A glutamate on one helix of this HicA family toxin, from a type II toxin-antitoxin system in Alphaproteobacteria, sits between two kinds of surface: acidic neighbours and a hydrophobic patch of leucine and valine. Our binder, a 126-residue nanobody, starts with two of its loops against that residue.

Target sequence: MTQIEKLYARLVKNRAAMRFADFERILKSFGFTLDRINGSHHIYKHPTVPRRLSIQPRGGQAKPYQIDQFLDMVEEFGLEMKK

Starting nanobody: EVQLVESGGGVVQPGGSLRLSCAASGFDFDVYPMYWYRQAAGIERELIASIGIFGRTKYVDSVKGRFTISRDNSENTMYLQMNSLRAEDTGLYYCAKFKTLPNLGLFPKATDNVVWGQGTLVTVSS

Computed backbone of the complex, before any changes:
Amino acid sequence: MTQIEKLYARLVKNRAAMRFADFERILKSFGFTLDRINGSHHIYKHPTVPRRLSIQPRGGQAKPYQIDQFLDMVEEFGLEMKK
Amino acid sequence: EVQLVESGGGVVQPGGSLRLSCAASGFDFDVYPMYWYRQAAGIERELIASIGIFGRTKYVDSVKGRFTISRDNSENTMYLQMNSLRAEDTGLYYCAKFKTLPNLGLFPKATDNVVWGQGTLVTVSS
């Protein structure tokens, strides 16, 4: 498995304790792109998802609630990593 | 070793009910989406219901409102409650999972990366 695939597998199994930058790398690997930054919120979009994903760091870490929001989108819309 | 064992099949009259079980072992059950497929004689296996790791469910139109998929992660078991059964529901019922992560989709595009159980037979006859 690639480095990004290993990070994603860990995120699915744990759903906690991930660096914010690593979470952003995972989002981008699934085809999310940064739409805008609003204060500390990084707002991401995906062409097949009709809603935005708003994320922000907490002490350099990704928030578990926001990880769950992303994984819910992956499940609902059948998102896949870009090759 | 990964194992999926279906049970609960049988013979039932139209309008009747059955509850199928899929006992899972050999993997971390709660991080895999789970699926029910069925196969009637002379037809390819078809997906009928799926349940994700967050409990989101999807059904094909032919079973919506009649079948309910559920899971109990503490028992490593998935269920299919089948109500208002019809003759066209007759077939061999399989539970399934993808072999590897990170395949979280509820409508799998291909079945070549899927682990199957042995199946449990459901017969609906008057």

Every structure and binding effect described here is computed, and none has been measured. Numbering is sequential along each chain and follows no antibody scheme.

The glutamate is the target's Glu75. In the binder's CDR2 loop, Ile53, Phe54 and Arg56 all make backbone hydrogen bonds with it, and Arg56 also forms salt bridges with target Asp72 and Glu76. From CDR3, Leu106 lies against Glu75, while CDR1 contributes Val31 beside target Lys13.

Each candidate is built from the best design so far, the parent sequence, and compared with it. All substitutions are in the binder.

## Candidate 1: positions 53 and 101

Problem: Is predicted binding better after Ile53→Thr and Leu101→Tyr, or not?

Solution: It's worse. In the parent sequence, Ile53 hydrogen-bonds to target Glu75 and Leu101 rests against target Lys13. Threonine is smaller and more polar, and tyrosine is bulkier. The candidate cannot be placed reliably on the target, so contacts don't tell us which change hurts.

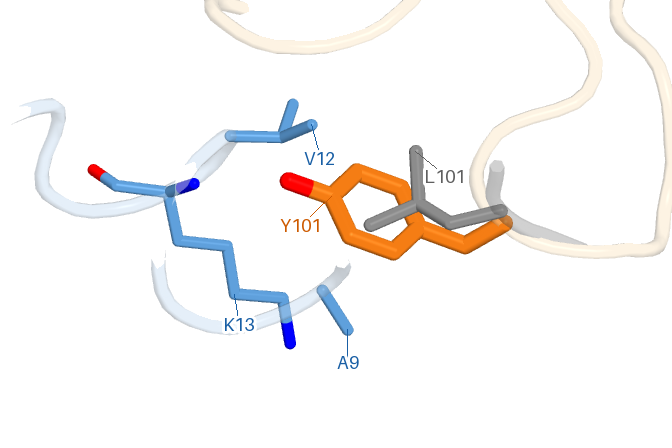
Leu101→Tyr laid onto the parent's pose near target Ala9, Val12 and Lys13, with the old side chain gray, the new one orange and target residues blue. Throughout, dashed lines are the polar contacts of just the one model drawn; only those that persist from model to model count as bonds in the text.

## Candidate 2: positions 54 and 56

Problem: Is the Phe54→Tyr, Arg56→Tyr variant predicted to outperform the parent sequence?

Solution: No, it is on par. Tyr54 keeps phenylalanine's contacts with target Leu71, Asp72 and Glu75, loses Arg15 and gains a hydrogen bond to Asp68. Tyr56 gives up the salt bridges but hydrogen-bonds to Asp72 and still lies along Glu75 and Glu76. Binder Gly55 adds a backbone hydrogen bond to Glu75. Gains plausibly offset losses, and neither substitution is kept.

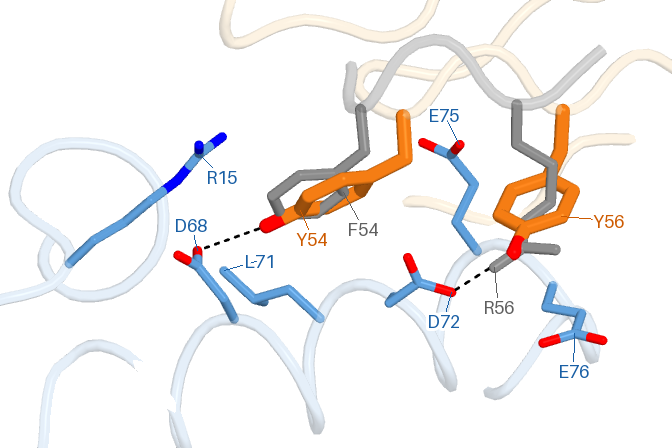
Phe54→Tyr and Arg56→Tyr with target Arg15, Asp68, Leu71, Asp72, Glu75 and Glu76.

## Candidate 3: positions 56 and 104

Problem: Is the nanobody expected to be a worse binder after Arg56→His and Leu104→Glu?

Solution: Yes, worse, and no dependable pose emerges. Histidine is short and mostly neutral, an unlikely replacement in arginine's salt bridges. Glutamate brings a charge to where Leu104 meets the target's hydrophobic Val12 and Val74. Either could be responsible.

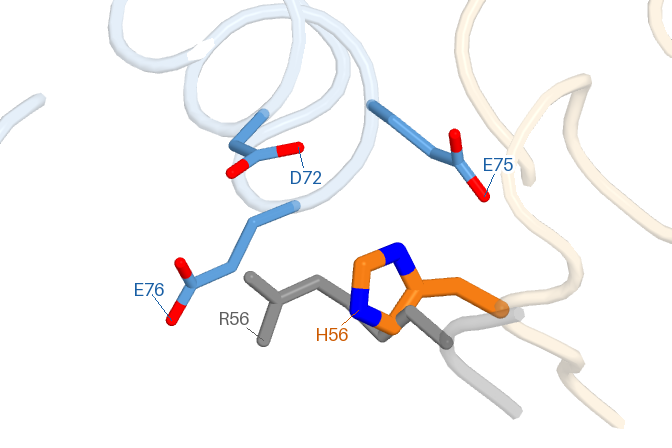
Arg56→His beside target Asp72, Glu75 and Glu76.

## Candidate 4: positions 53 and 56

Problem: Would a variant with Ile53→Thr and Arg56→Ala lose grip on the target?

Solution: Yes, its grip is predicted to loosen. Its placement is uncertain, but alanine has neither the reach nor the polar groups to engage target Asp72 and Glu76. Thr53 has now appeared in two losing pairs, though never alone.

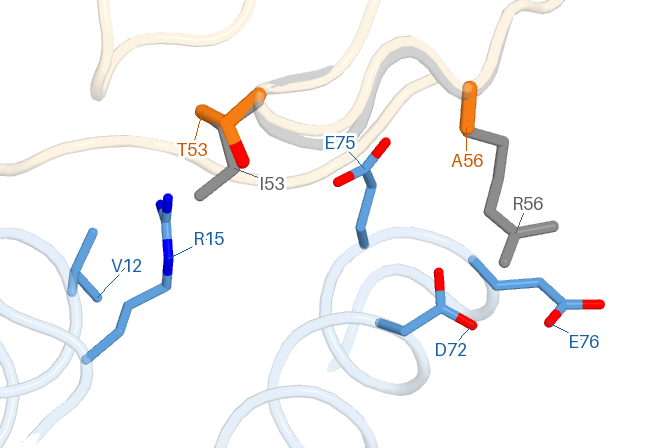
Arg56→Ala and Ile53→Thr laid onto the parent's pose, with target Val12, Arg15, Asp72, Glu75 and Glu76.

## Candidate 5: positions 56 and 106

Problem: Are Arg56→Asn and Leu106→Ile tolerated without loss of predicted affinity?

Solution: No, predicted affinity is lost, and the pose is unresolved. Asparagine can hydrogen-bond, but it may be too short to cover the acidic patch as arginine or tyrosine does. Isoleucine branches closer to the backbone than leucine, which could disturb the fit against target Glu75.

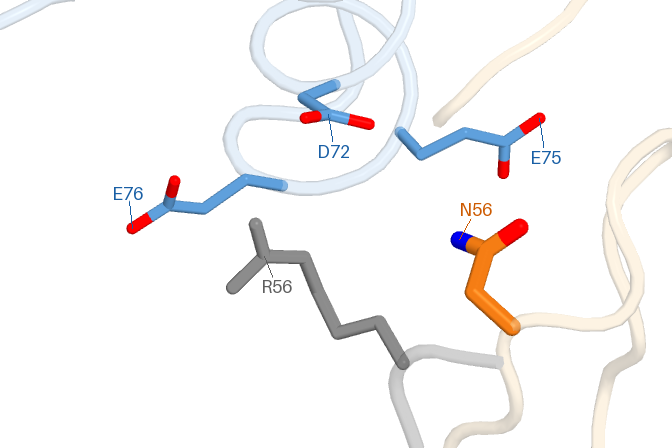
Arg56→Asn near target Asp72, Glu75 and Glu76.

## Candidate 6: positions 52 and 102

Problem: Do Gly52→Lys and Pro102→Ile confer improved recognition of the target?

Solution: No, modelled recognition is about the same. Lys52 only grazes the target. Where Pro102 meets target Tyr8, Ile102 reaches Glu5, Met81 and Lys83, with a backbone hydrogen bond to Glu5.

The nanobody shifts, so its Asp28 forms a salt bridge with target Lys13, its Val31 meets Ala9 and its Ile53 meets Val12. In exchange, Arg56 loses both original salt bridges and Leu104 leaves target Val74. The trade looks even, and the parent sequence stays.

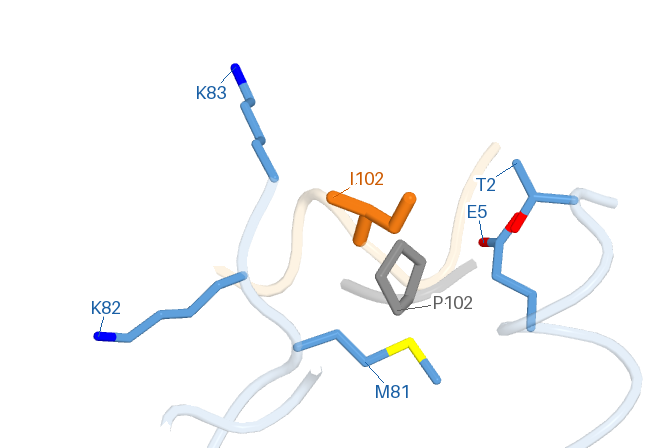
Pro102→Ile with the parent laid onto the new pose, near target Glu5, Met81 and Lys83.

## Candidate 7: lysines at 56 and 106

Problem: Is binding better after Arg56→Lys and Leu106→Lys, or not?

Solution: It is predicted to be worse, with no trustworthy pose. Lysines sound well suited to the acids around target Glu75, but Lys56 lacks arginine's broad, flat hydrogen-bonding group, and Lys106 replaces a hydrophobic side chain. Positive charge alone is apparently not enough.

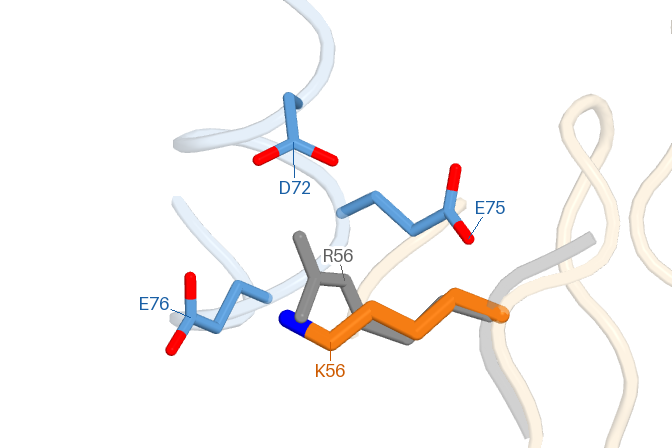
Arg56→Lys laid onto the parent's pose beside target Asp72, Glu75 and Glu76.

## Candidate 8: positions 52 and 54

Problem: Is it correct to say that the Gly52→Lys, Phe54→Tyr variant outperforms the parent sequence?

Solution: No, it underperforms in the prediction. Both positions lie by target Glu75, and each substitution has appeared in a neutral pair. Their earlier partners may have compensated for them, or the two may interfere with each other. Without a reliable pose, contacts cannot settle it.

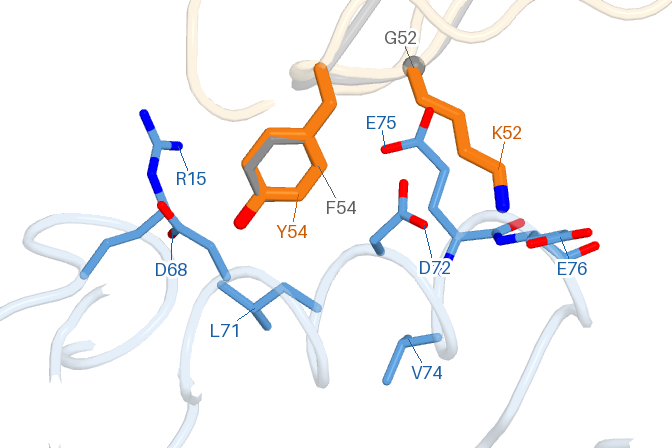
Phe54→Tyr and Gly52→Lys laid onto the parent's pose, near target Arg15, Asp68, Leu71 and Glu75.

## Candidate 9: positions 102 and 110

Problem: Is this a worse binder after Pro102→Phe and Ala110→Ser?

Solution: No, it is predicted to bind about the same. Phe102 trades target Tyr8 for Glu5, Met81, Lys82 and Lys83, while position 110 makes no lasting contact either way. The pose shifts, pairing binder Asp28 with target Lys13 and binder Val31 with Ala9, but breaking Arg56's bridge to Glu76. Extra bulk at 102 brings no evident net gain, and the pair is dropped.

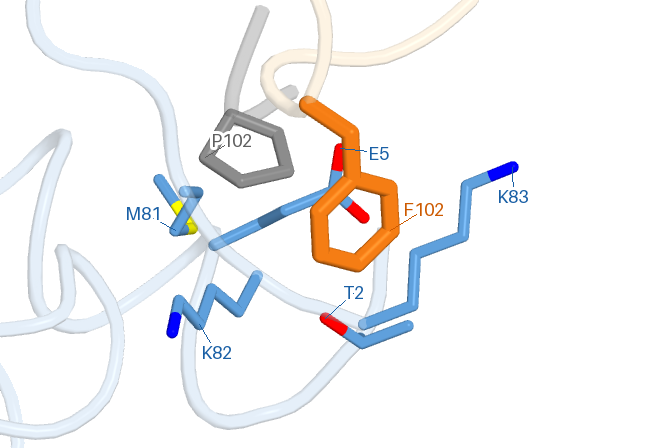
Pro102→Phe with the parent laid onto the new pose, near target Glu5, Met81, Lys82 and Lys83.

## Candidate 10: small residues at 56 and 106

Problem: If the Arg56→Ala, Leu106→Gly variant were made, would it lose grip?

Solution: Yes, its expected grip loosens, and it finds no clear position. Both original side chains lie against target Glu75. Trimming them probably uncovers that residue, besides removing arginine's salt bridges.

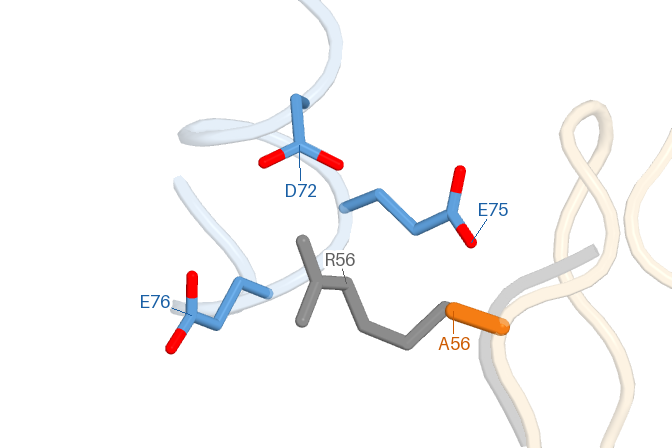
Arg56→Ala laid onto the parent's pose beside target Asp72, Glu75 and Glu76.

## Candidate 11: positions 52 and 106

Problem: Are Gly52→Tyr and Leu106→Trp tolerated without loss of computed affinity?

Solution: No, computed affinity falls. Gly52 brushes target Glu75 and Leu106 sits against it, so two large rings may crowd that spot. This is an inference, since the candidate's pose is uncertain.

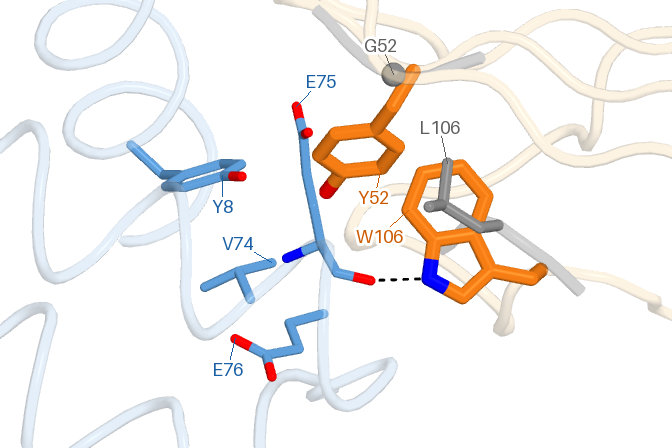
Gly52→Tyr and Leu106→Trp with target Tyr8, Val74, Glu75 and Glu76.

## Candidate 12: positions 54 and 102

Problem: Do Phe54→Leu and Pro102→Gly confer improved recognition?

Solution: Yes, predicted recognition improves. Leu54 keeps target Leu71 and Glu75 while letting go of Arg15 and Asp72. Gly102 gives up proline's firm contact with target Tyr8 and merely skims the surface around Phe30 and Leu79.

The nanobody resettles. Its Asp28 bridges to target Lys13, its Val31 meets Ala9 and its Ile53 meets Val12. Binder Leu101 now lies against target Glu5, Tyr8 and Met81, bonding backbone to backbone with Met81. Arg56 loses its Glu76 bridge and its backbone bond to Glu75, but pairs with Glu75's charge, and Leu104 leaves target Val74.

Smaller residues and a freer CDR3 backbone may let the loops seat better, though neither substitution is tested alone. Both enter the parent sequence.

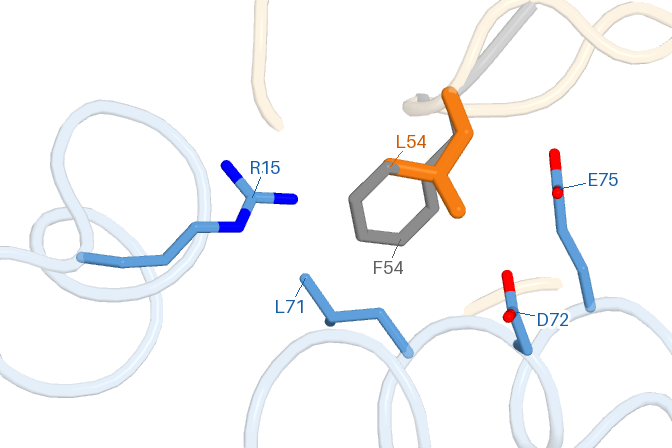
Phe54→Leu with the earlier binder laid onto the new pose, near target Arg15, Leu71, Asp72 and Glu75.

## Candidate 13: positions 101 and 102

Problem: Is modelled binding better after Leu101→Gln and Gly102→Ala, or not?

Solution: It's worse. Gln101 keeps only target Tyr8, losing Glu5 and Met81 along with the backbone bond. Ala102 makes just glancing contact, and binder Asn103 loses both its contact with target Glu75 and its backbone pairing with Leu79. Polar glutamine may suit Met81 less well than leucine, or the added methyl may displace the loop. Both are discarded.

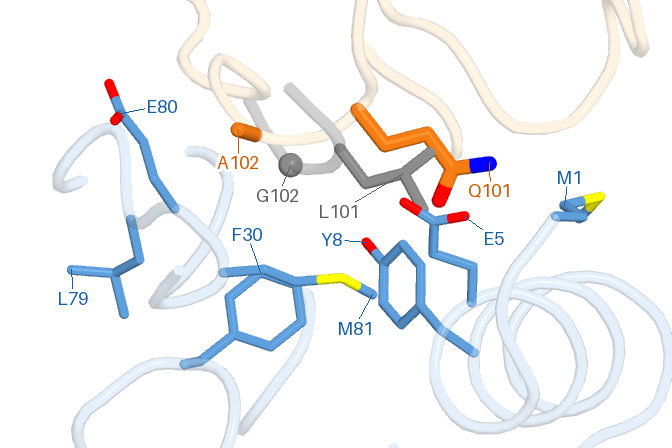
Leu101→Gln and Gly102→Ala near target Glu5, Tyr8, Phe30, Leu79, Glu80 and Met81.

## Candidate 14: positions 31 and 56

Problem: Does the Val31→Ser, Arg56→Ala variant outperform the parent sequence?

Solution: No, it is predicted to bind far worse, with no credible pose. In the parent, Val31 nestles against target Ala9, Val12 and Lys13, while Arg56 forms a salt bridge with Glu75. Serine offers less hydrophobic surface and alanine has no charge, so two separate footholds probably weaken at once.

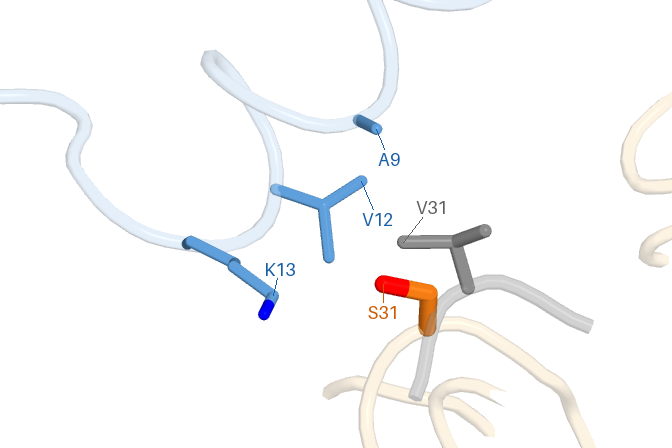
Val31→Ser beside target Ala9, Val12 and Lys13.

## Candidate 15: positions 30 and 31

Problem: Is the nanobody a worse binder after Asp30→Ser and Val31→Ile?

Solution: No, it is predicted to bind better. Ile31 meets the same target residues as valine, Ala9, Val12 and Lys13, and its extra carbon may fill the space more fully. Position 30 stays at the fringe, though losing its negative charge could help against an acidic site.

Farther off, binder Asn103 gains a hydrogen bond to target Glu80 while leaving Val74 and Glu75, and binder Leu104 moves from Glu80 to Glu75. The local contacts don't single out a cause. Both substitutions carry forward.

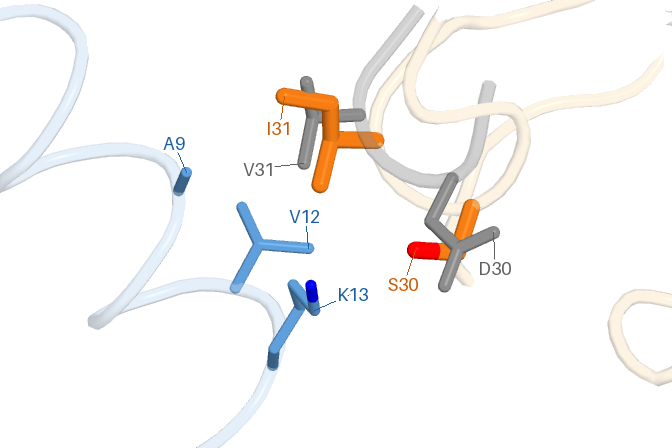
Val31→Ile and Asp30→Ser with target Ala9, Val12 and Lys13.

## Candidate 16: positions 103 and 104

Problem: Would a variant with Asn103→Lys and Leu104→Gly lose grip on the target?

Solution: No, its predicted grip tightens. Lys103 stays against target Glu80 but gives up asparagine's hydrogen bonds to Leu79 and Glu80 and its contact with Gly78. The charges are complementary, although no salt bridge appears. Gly104 leaves target Glu75 and only brushes Gly78.

The new contacts lie nearby: binder Thr100 meets Glu80, and binder Leu106 bonds backbone to backbone with Glu75. Glycine's flexibility may allow this rearrangement. Both substitutions are kept.

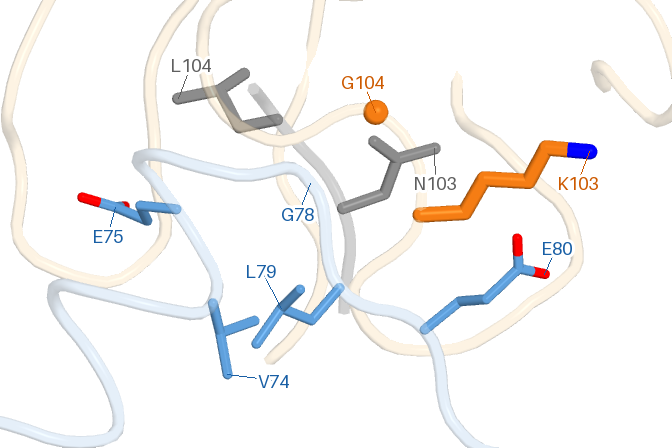
Asn103→Lys and Leu104→Gly with target Val74, Glu75, Gly78, Leu79 and Glu80.

## What this target wants

Candidate 16 is the best design overall, with a confidently modelled interface and far better predicted binding than the start. It carries Asp30→Ser, Val31→Ile, Phe54→Leu, Pro102→Gly, Asn103→Lys and Leu104→Gly.

Final nanobody: EVQLVESGGGVVQPGGSLRLSCAASGFDFSIYPMYWYRQAAGIERELIASIGILGRTKYVDSVKGRFTISRDNSENTMYLQMNSLRAEDTGLYYCAKFKTLGKGGLFPKATDNVVWGQGTLVTVSS

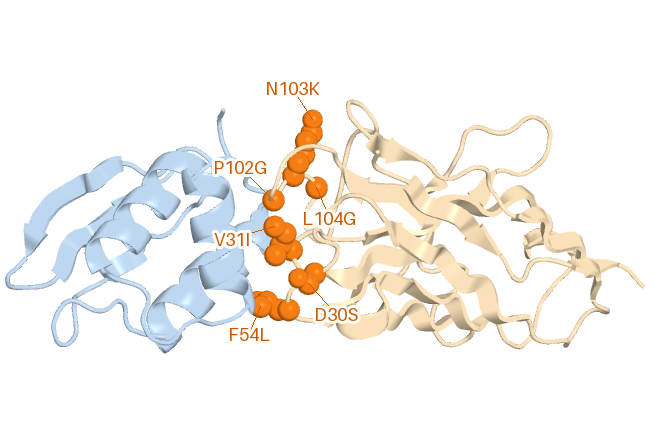
The whole final complex, with the target pale blue, the binder pale orange and the side chains that differ from the start as orange spheres.

The predictions favor a binder that surrounds target Glu75, with backbone hydrogen bonds involving binder positions 53, 54 and 106. Arg56 adds salt bridges to target Asp72 and Glu75. Among its replacements, only tyrosine holds level, and that is alongside Tyr54.

Around this centre, they favor aliphatic side chains: Ile31 on target Ala9 and Val12, Ile53 on Val12, Leu54 on Leu71, and Leu101 on Tyr8 and Met81. Complementary charges flank them, with binder Asp28 at target Lys13 and binder Lys103 beside Glu80. Glycines at 102 and 104 seem to help CDR3 lay its backbone against the target.

Since every substitution comes paired with another, the cautions are tentative. The predictions disfavor short side chains or lysine at 56, polar replacements at 31, 53 and 101, exchanging Leu106, and large rings at 52 and 106 together.